The binder covers a mostly helical surface of the SecB chaperone from Micromonosporaceae, where alanines and aromatic side chains lie beside a stretch of exposed strand backbone. It is a 79-residue minibinder that makes nearly all its contacts through its third helix.

Target sequence: MKVPDDIDLYAAQQAAARVAARAEIRDVRLFGSSVELDHFPTTGSRLKWSLDTDVAVEREEDDSAFILRSRYSLVVAEATEVLPDTDDAGAETDDGDDEGSIADISFEFAALFHLEMRDGDDPVNDAELQAFAFTTGQFALYPFAREYVYDVTGRLGLPPLTVGVLQLPVRRDS

Starting binder, the initial lead: SRQESKRTLRNLADEMEEAVKEAKKVNPKLAKRLKDLKDTAEEAADSDDTERELKKKIARIFSQFVIFKAYLAFYIANH

All structures and outcomes here are computed predictions, plausible but unconfirmed by measurement.

## Trial 1: Arg10Lys + Gln64Leu

Binder Arg10, on the first helix, has no steady target contact, while Gln64, on the third, hydrogen-bonds to the backbone of target Ala23 and Ile25. The pair is a predicted loss, with no reliable placement on the target. Leucine cannot form those bonds, but the two changes are not tested separately.

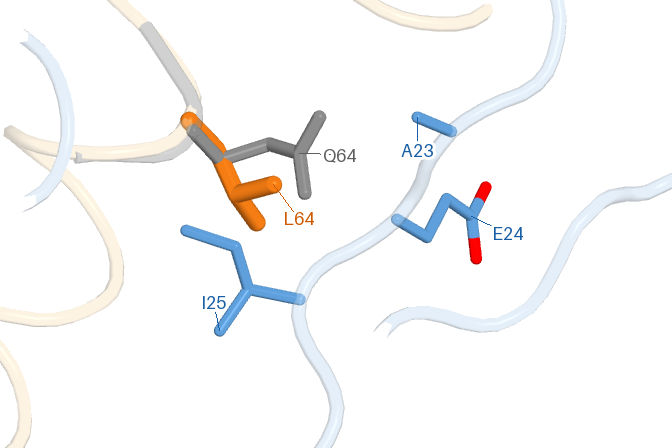
Gln64Leu laid onto the earlier pose, with the old side chain gray, the new one orange and target Ala23, Glu24 and Ile25 blue. The close-ups each come from a single predicted structure, whose polar contacts are dashed; the discussion ignores those that don't recur across predictions.

## Trial 2: Ser63Met + Tyr71Ser

Binder Ser63 touches target Ala140 and hydrogen-bonds to its backbone; binder Tyr71 lies against target Ala17, Ala20 and Ala21. The variant comes out behind in the prediction, and its docking is uncertain. Either the lost hydroxyl at 63 or the lost ring at 71 could be responsible.

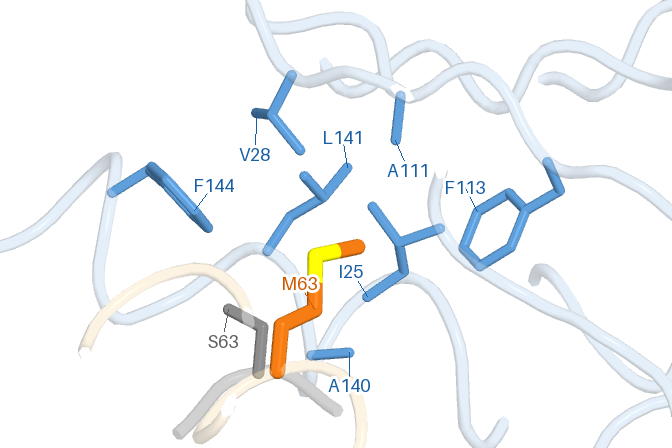
Ser63Met with target Ile25, Phe113, Ala140 and Phe144.

## Trial 3: Tyr71Phe

This change removes only the hydroxyl from the binder ring covering those target alanines. It is inferior by the score, and the model cannot settle on a complex. A polar tip seems to matter here.

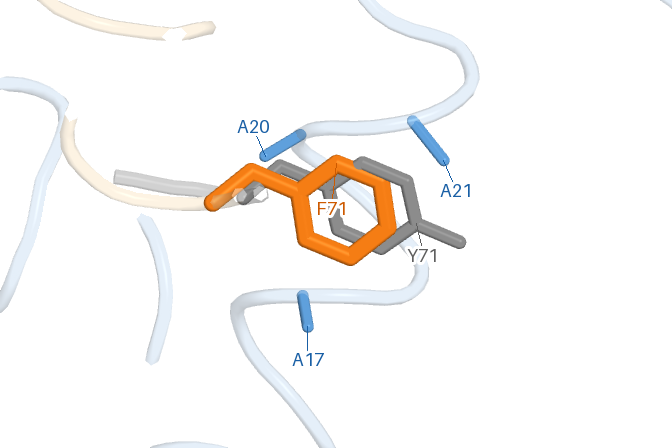
Tyr71Phe beside target Ala17, Ala20 and Ala21.

## Trial 4: Phe62Val + Ser63Glu

Midway along the third helix, Phe62 rests on target Pro143 and Ser63 bonds to target Ala140. Changing both brings a predicted loss and no dependable pose. Valine offers less packing surface and glutamate adds charge in nonpolar surroundings, so either may contribute.

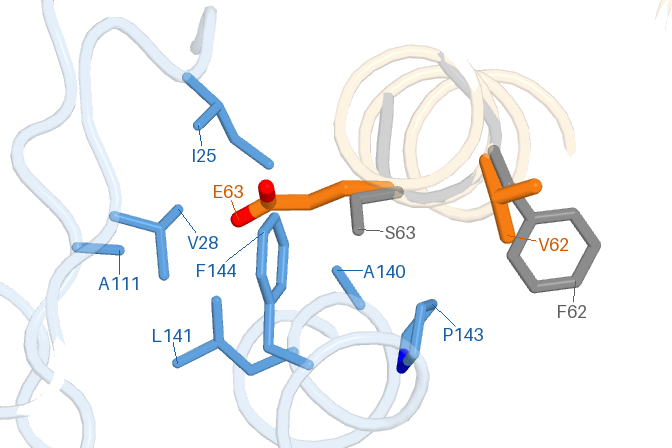
Phe62Val + Ser63Glu laid onto the earlier pose, near target Ile25, Ala140, Pro143 and Phe144.

## Trial 5: Gln64Glu

An acid of similar shape replaces the binder amide that bonds to target Ala23 and Ile25. The design falls behind the current lead in the prediction, with its position unresolved. Glutamate cannot donate a hydrogen bond, and its charge may sit poorly near target Glu24.

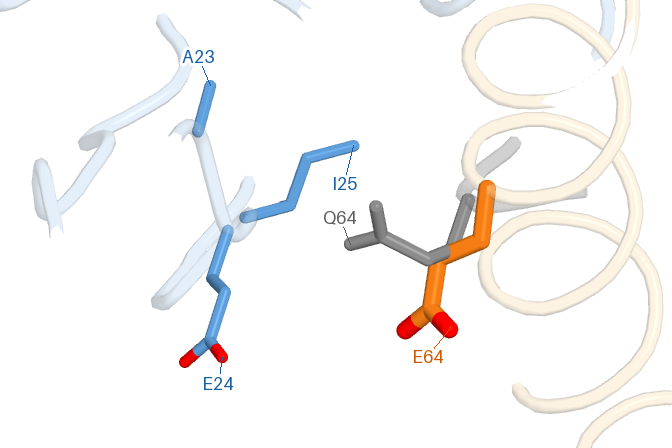
Gln64Glu next to target Ala23, Glu24 and Ile25.

## Trial 6: Ser63Glu

The serine that bonds to target Ala140 now changes alone. The score rates this inferior, and no trustworthy pose emerges. Glutamate is therefore unfavorable even with binder Phe62 intact, probably because it is long and charged for this nonpolar site.

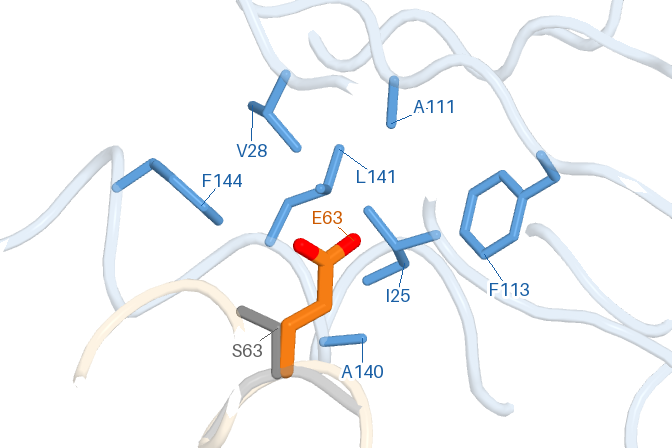
Ser63Glu laid onto the earlier pose, among target Ile25, Val28, Ala140 and Phe144.

## Trial 7: Asn78Tyr

Near the binder's C-terminus, Asn78 touches and hydrogen-bonds to target Tyr10. With tyrosine the prediction is about level, and the change is not kept. The variant's placement is uncertain, so contacts cannot explain the tie.

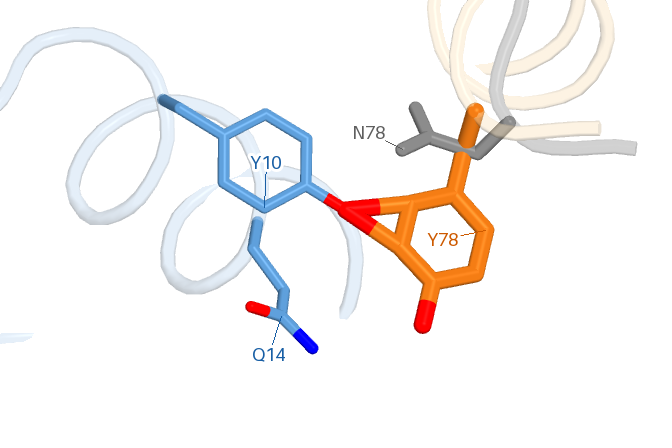
Asn78Tyr with target Tyr10 and Gln14.

## Trial 8: Ala70Thr

Binder Ala70 sits against target Thr136. Threonine gives a predicted loss, leaving the starting design as the current lead. No clear docking results; perhaps a branched side chain crowds this close approach between helices.

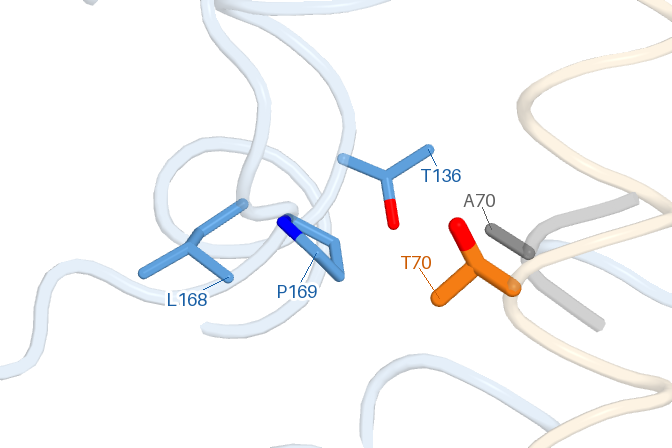
Ala70Thr near target Thr136, Leu168 and Pro169.

## Trial 9: Tyr71Lys

A flexible, positive side chain replaces the ring lying on target Ala17, Ala20 and Ala21. The result is a large predicted gain and becomes the current lead. Binder Lys71 hydrogen-bonds to the backbone of target Ala20, Ala21 and Ala23 and forms a salt bridge with target Glu24. Its amine probably suits the carbonyls exposed where the target helix ends, which phenylalanine cannot bond to and serine may not reach.

The pose also shifts. Binder Arg52 pairs with target Asp151, and binder Ala59 and Arg60 gain contact with target Pro143 and Phe144, respectively. Binder Arg33, Ser63 and Gln64 lose their respective bonds to the backbone of target Ala21, Ala140 and Ala23.

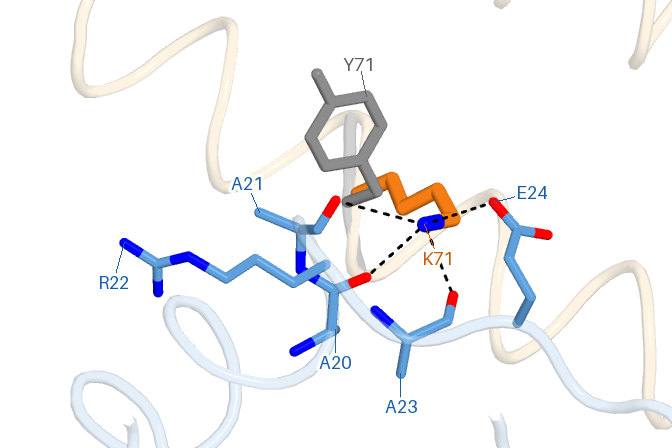
Tyr71Lys, with the old binder laid onto the new pose, beside target Ala20, Ala21, Ala23 and Glu24.

## Trial 10: Arg52Lys + Phe74Tyr

Binder Arg52 bridges to target Asp151 but lies near the like charge of target Arg155; binder Phe74 covers target Ala17, Arg18 and Ala21. The pair is superior by the score, and both changes carry forward. Lys52 only grazes target Asp151, while Tyr74 keeps the ring's contacts. Binder Ser63 regains its bond to target Ala140 and meets target Phe144, and binder Ile67 leaves target Ile25. Reduced repulsion or better seating may help, but neither change can be credited alone.

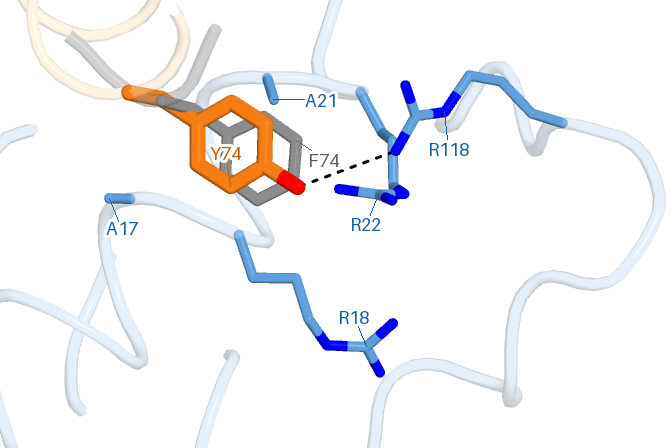
Phe74Tyr with target Ala17, Arg18, Ala21 and Arg118.

## Trial 11: Val66Thr

Binder Val66 nestles against target Phe139 and Ala140. Threonine makes no appreciable difference to the prediction, so valine stays. The same contacts persist, suggesting that the shared branched shape matters more than polarity.

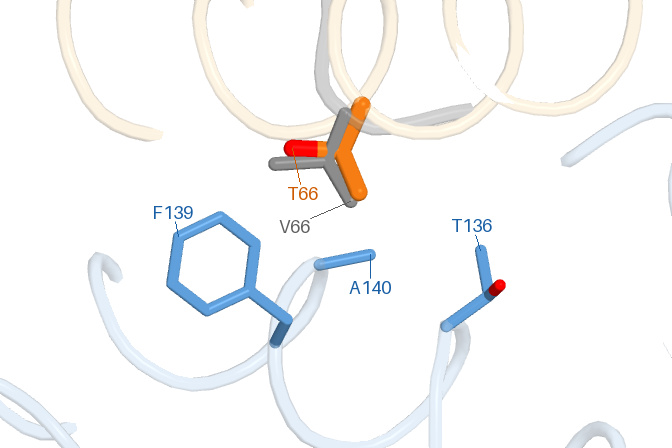
Val66Thr against target Thr136, Phe139 and Ala140.

## Trial 12: Ser63Ile

In the current lead, Ser63 bonds to the backbone of target Ala140 and touches target Phe144. Isoleucine comes out behind in the prediction. It reaches target Ile25, Ala140, Leu141 and Phe144, but the hydrogen bond disappears and binder Lys55 loses target Tyr150. Wider packing apparently does not make up for losing a small hydrogen-bond donor.

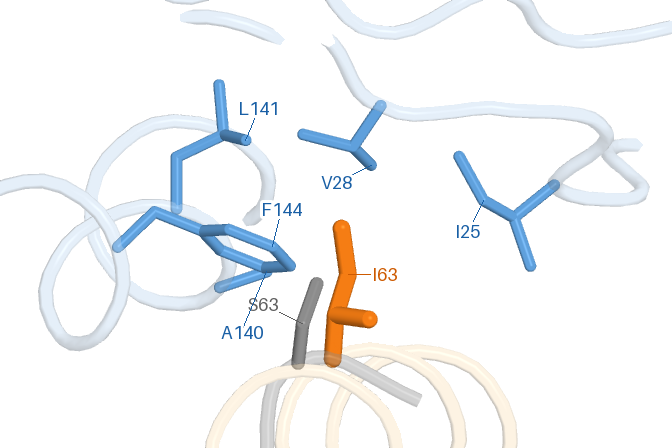
Ser63Ile among target Ile25, Ala140, Leu141 and Phe144.

## Trial 13: Lys55Gly

This removes the binder side chain that leans on target Tyr150. By the score it is roughly a tie, and the current lead stands. Glycine merely brushes target Glu147, so the lysine's contact probably contributes little.

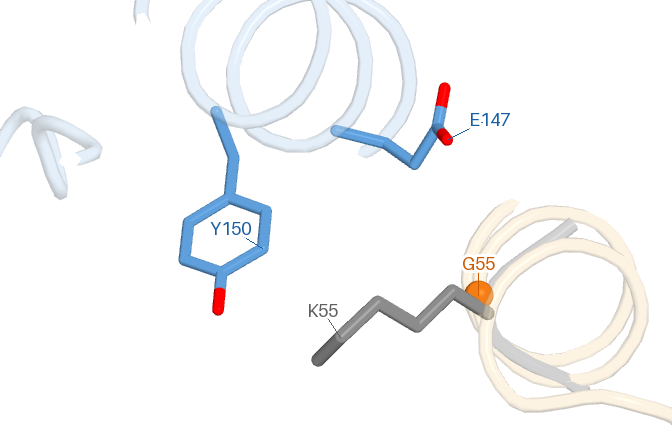
Lys55Gly near target Glu147 and Tyr150.

## Trial 14: Gln64Phe

Binder Gln64 now makes only glancing contact with target Ile25. Phenylalanine is a predicted loss, although its ring does settle against that residue. The contacts do not explain this result.

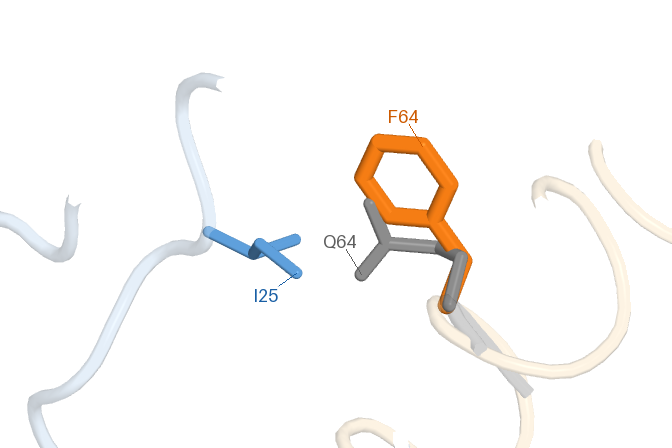
Gln64Phe beside target Ile25.

## Trial 15: Ser63Tyr

An aromatic ring replaces the serine lying against target Ala140 and Phe144. The variant comes out far behind in the prediction and cannot be placed reliably. Every replacement tried here is larger than serine, so limited room and loss of the backbone bond are likely causes.

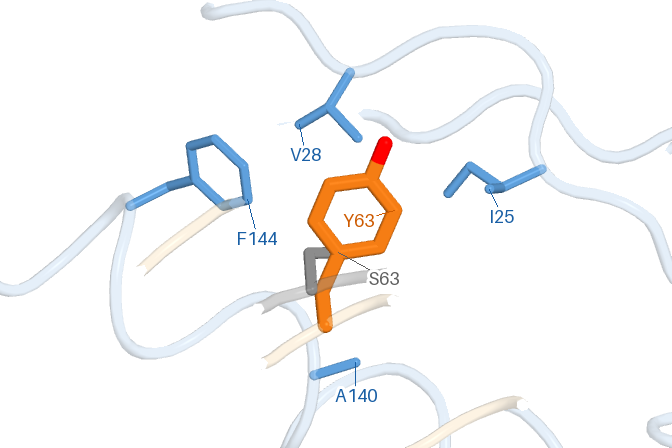
Ser63Tyr with target Ile25, Val28, Ala140 and Phe144.

## Trial 16: Lys55Arg

The binder lysine resting on target Tyr150 gives way to another positive residue. Arginine comes out ahead in the prediction and is kept. It lies against target Tyr150 and Glu147 and forms salt bridges with target Glu147 and Asp151, while binder Ala70 picks up contact with target Thr136. Its broad guanidinium group probably engages acids that neither lysine nor glycine pairs with.

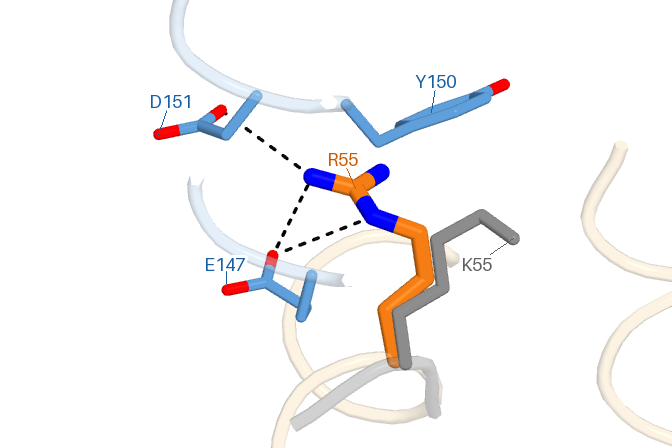
Lys55Arg with target Glu147, Tyr150 and Asp151.

## What the target wants

The best design carries Arg52Lys + Lys55Arg + Tyr71Lys + Phe74Tyr. It is far superior to the start by the score, and its interface is confidently modelled.

Final sequence: SRQESKRTLRNLADEMEEAVKEAKKVNPKLAKRLKDLKDTAEEAADSDDTEKELRKKIARIFSQFVIFKAKLAYYIANH

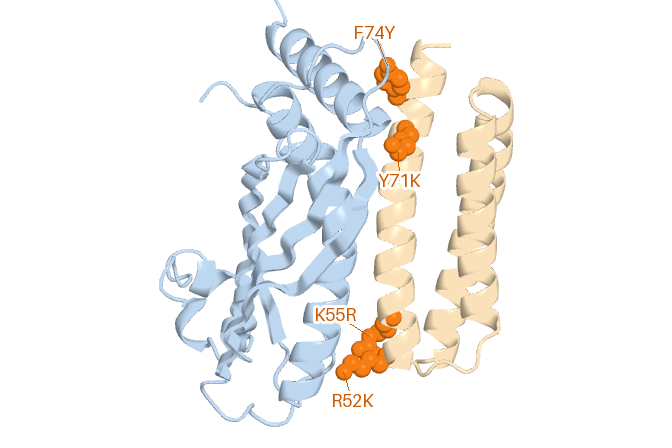
The final complex, with the target pale blue, the binder pale orange and side chains that differ from the start as orange spheres.

The predictions favor a binder helix with a compact center flanked by positive charges: lysine at 71 for the target's helix end and Glu24, and arginine at 55 for target Glu147 and Asp151. Between them, they favor serine at 63, bonded to the backbone of target Ala140, and alanine at 70. Binder Ala59, Phe62, Val66 and Ile67 supply nonpolar packing, though only position 66 is varied alone, and it tolerates threonine. Lysine at 52 and tyrosine at 74 are supported only as a pair.

The predictions argue against larger residues at binder position 63, threonine at 70, phenylalanine at 71, and acidic or hydrophobic replacements for Gln64. At 63 and 64, added nonpolar contact comes with a predicted loss.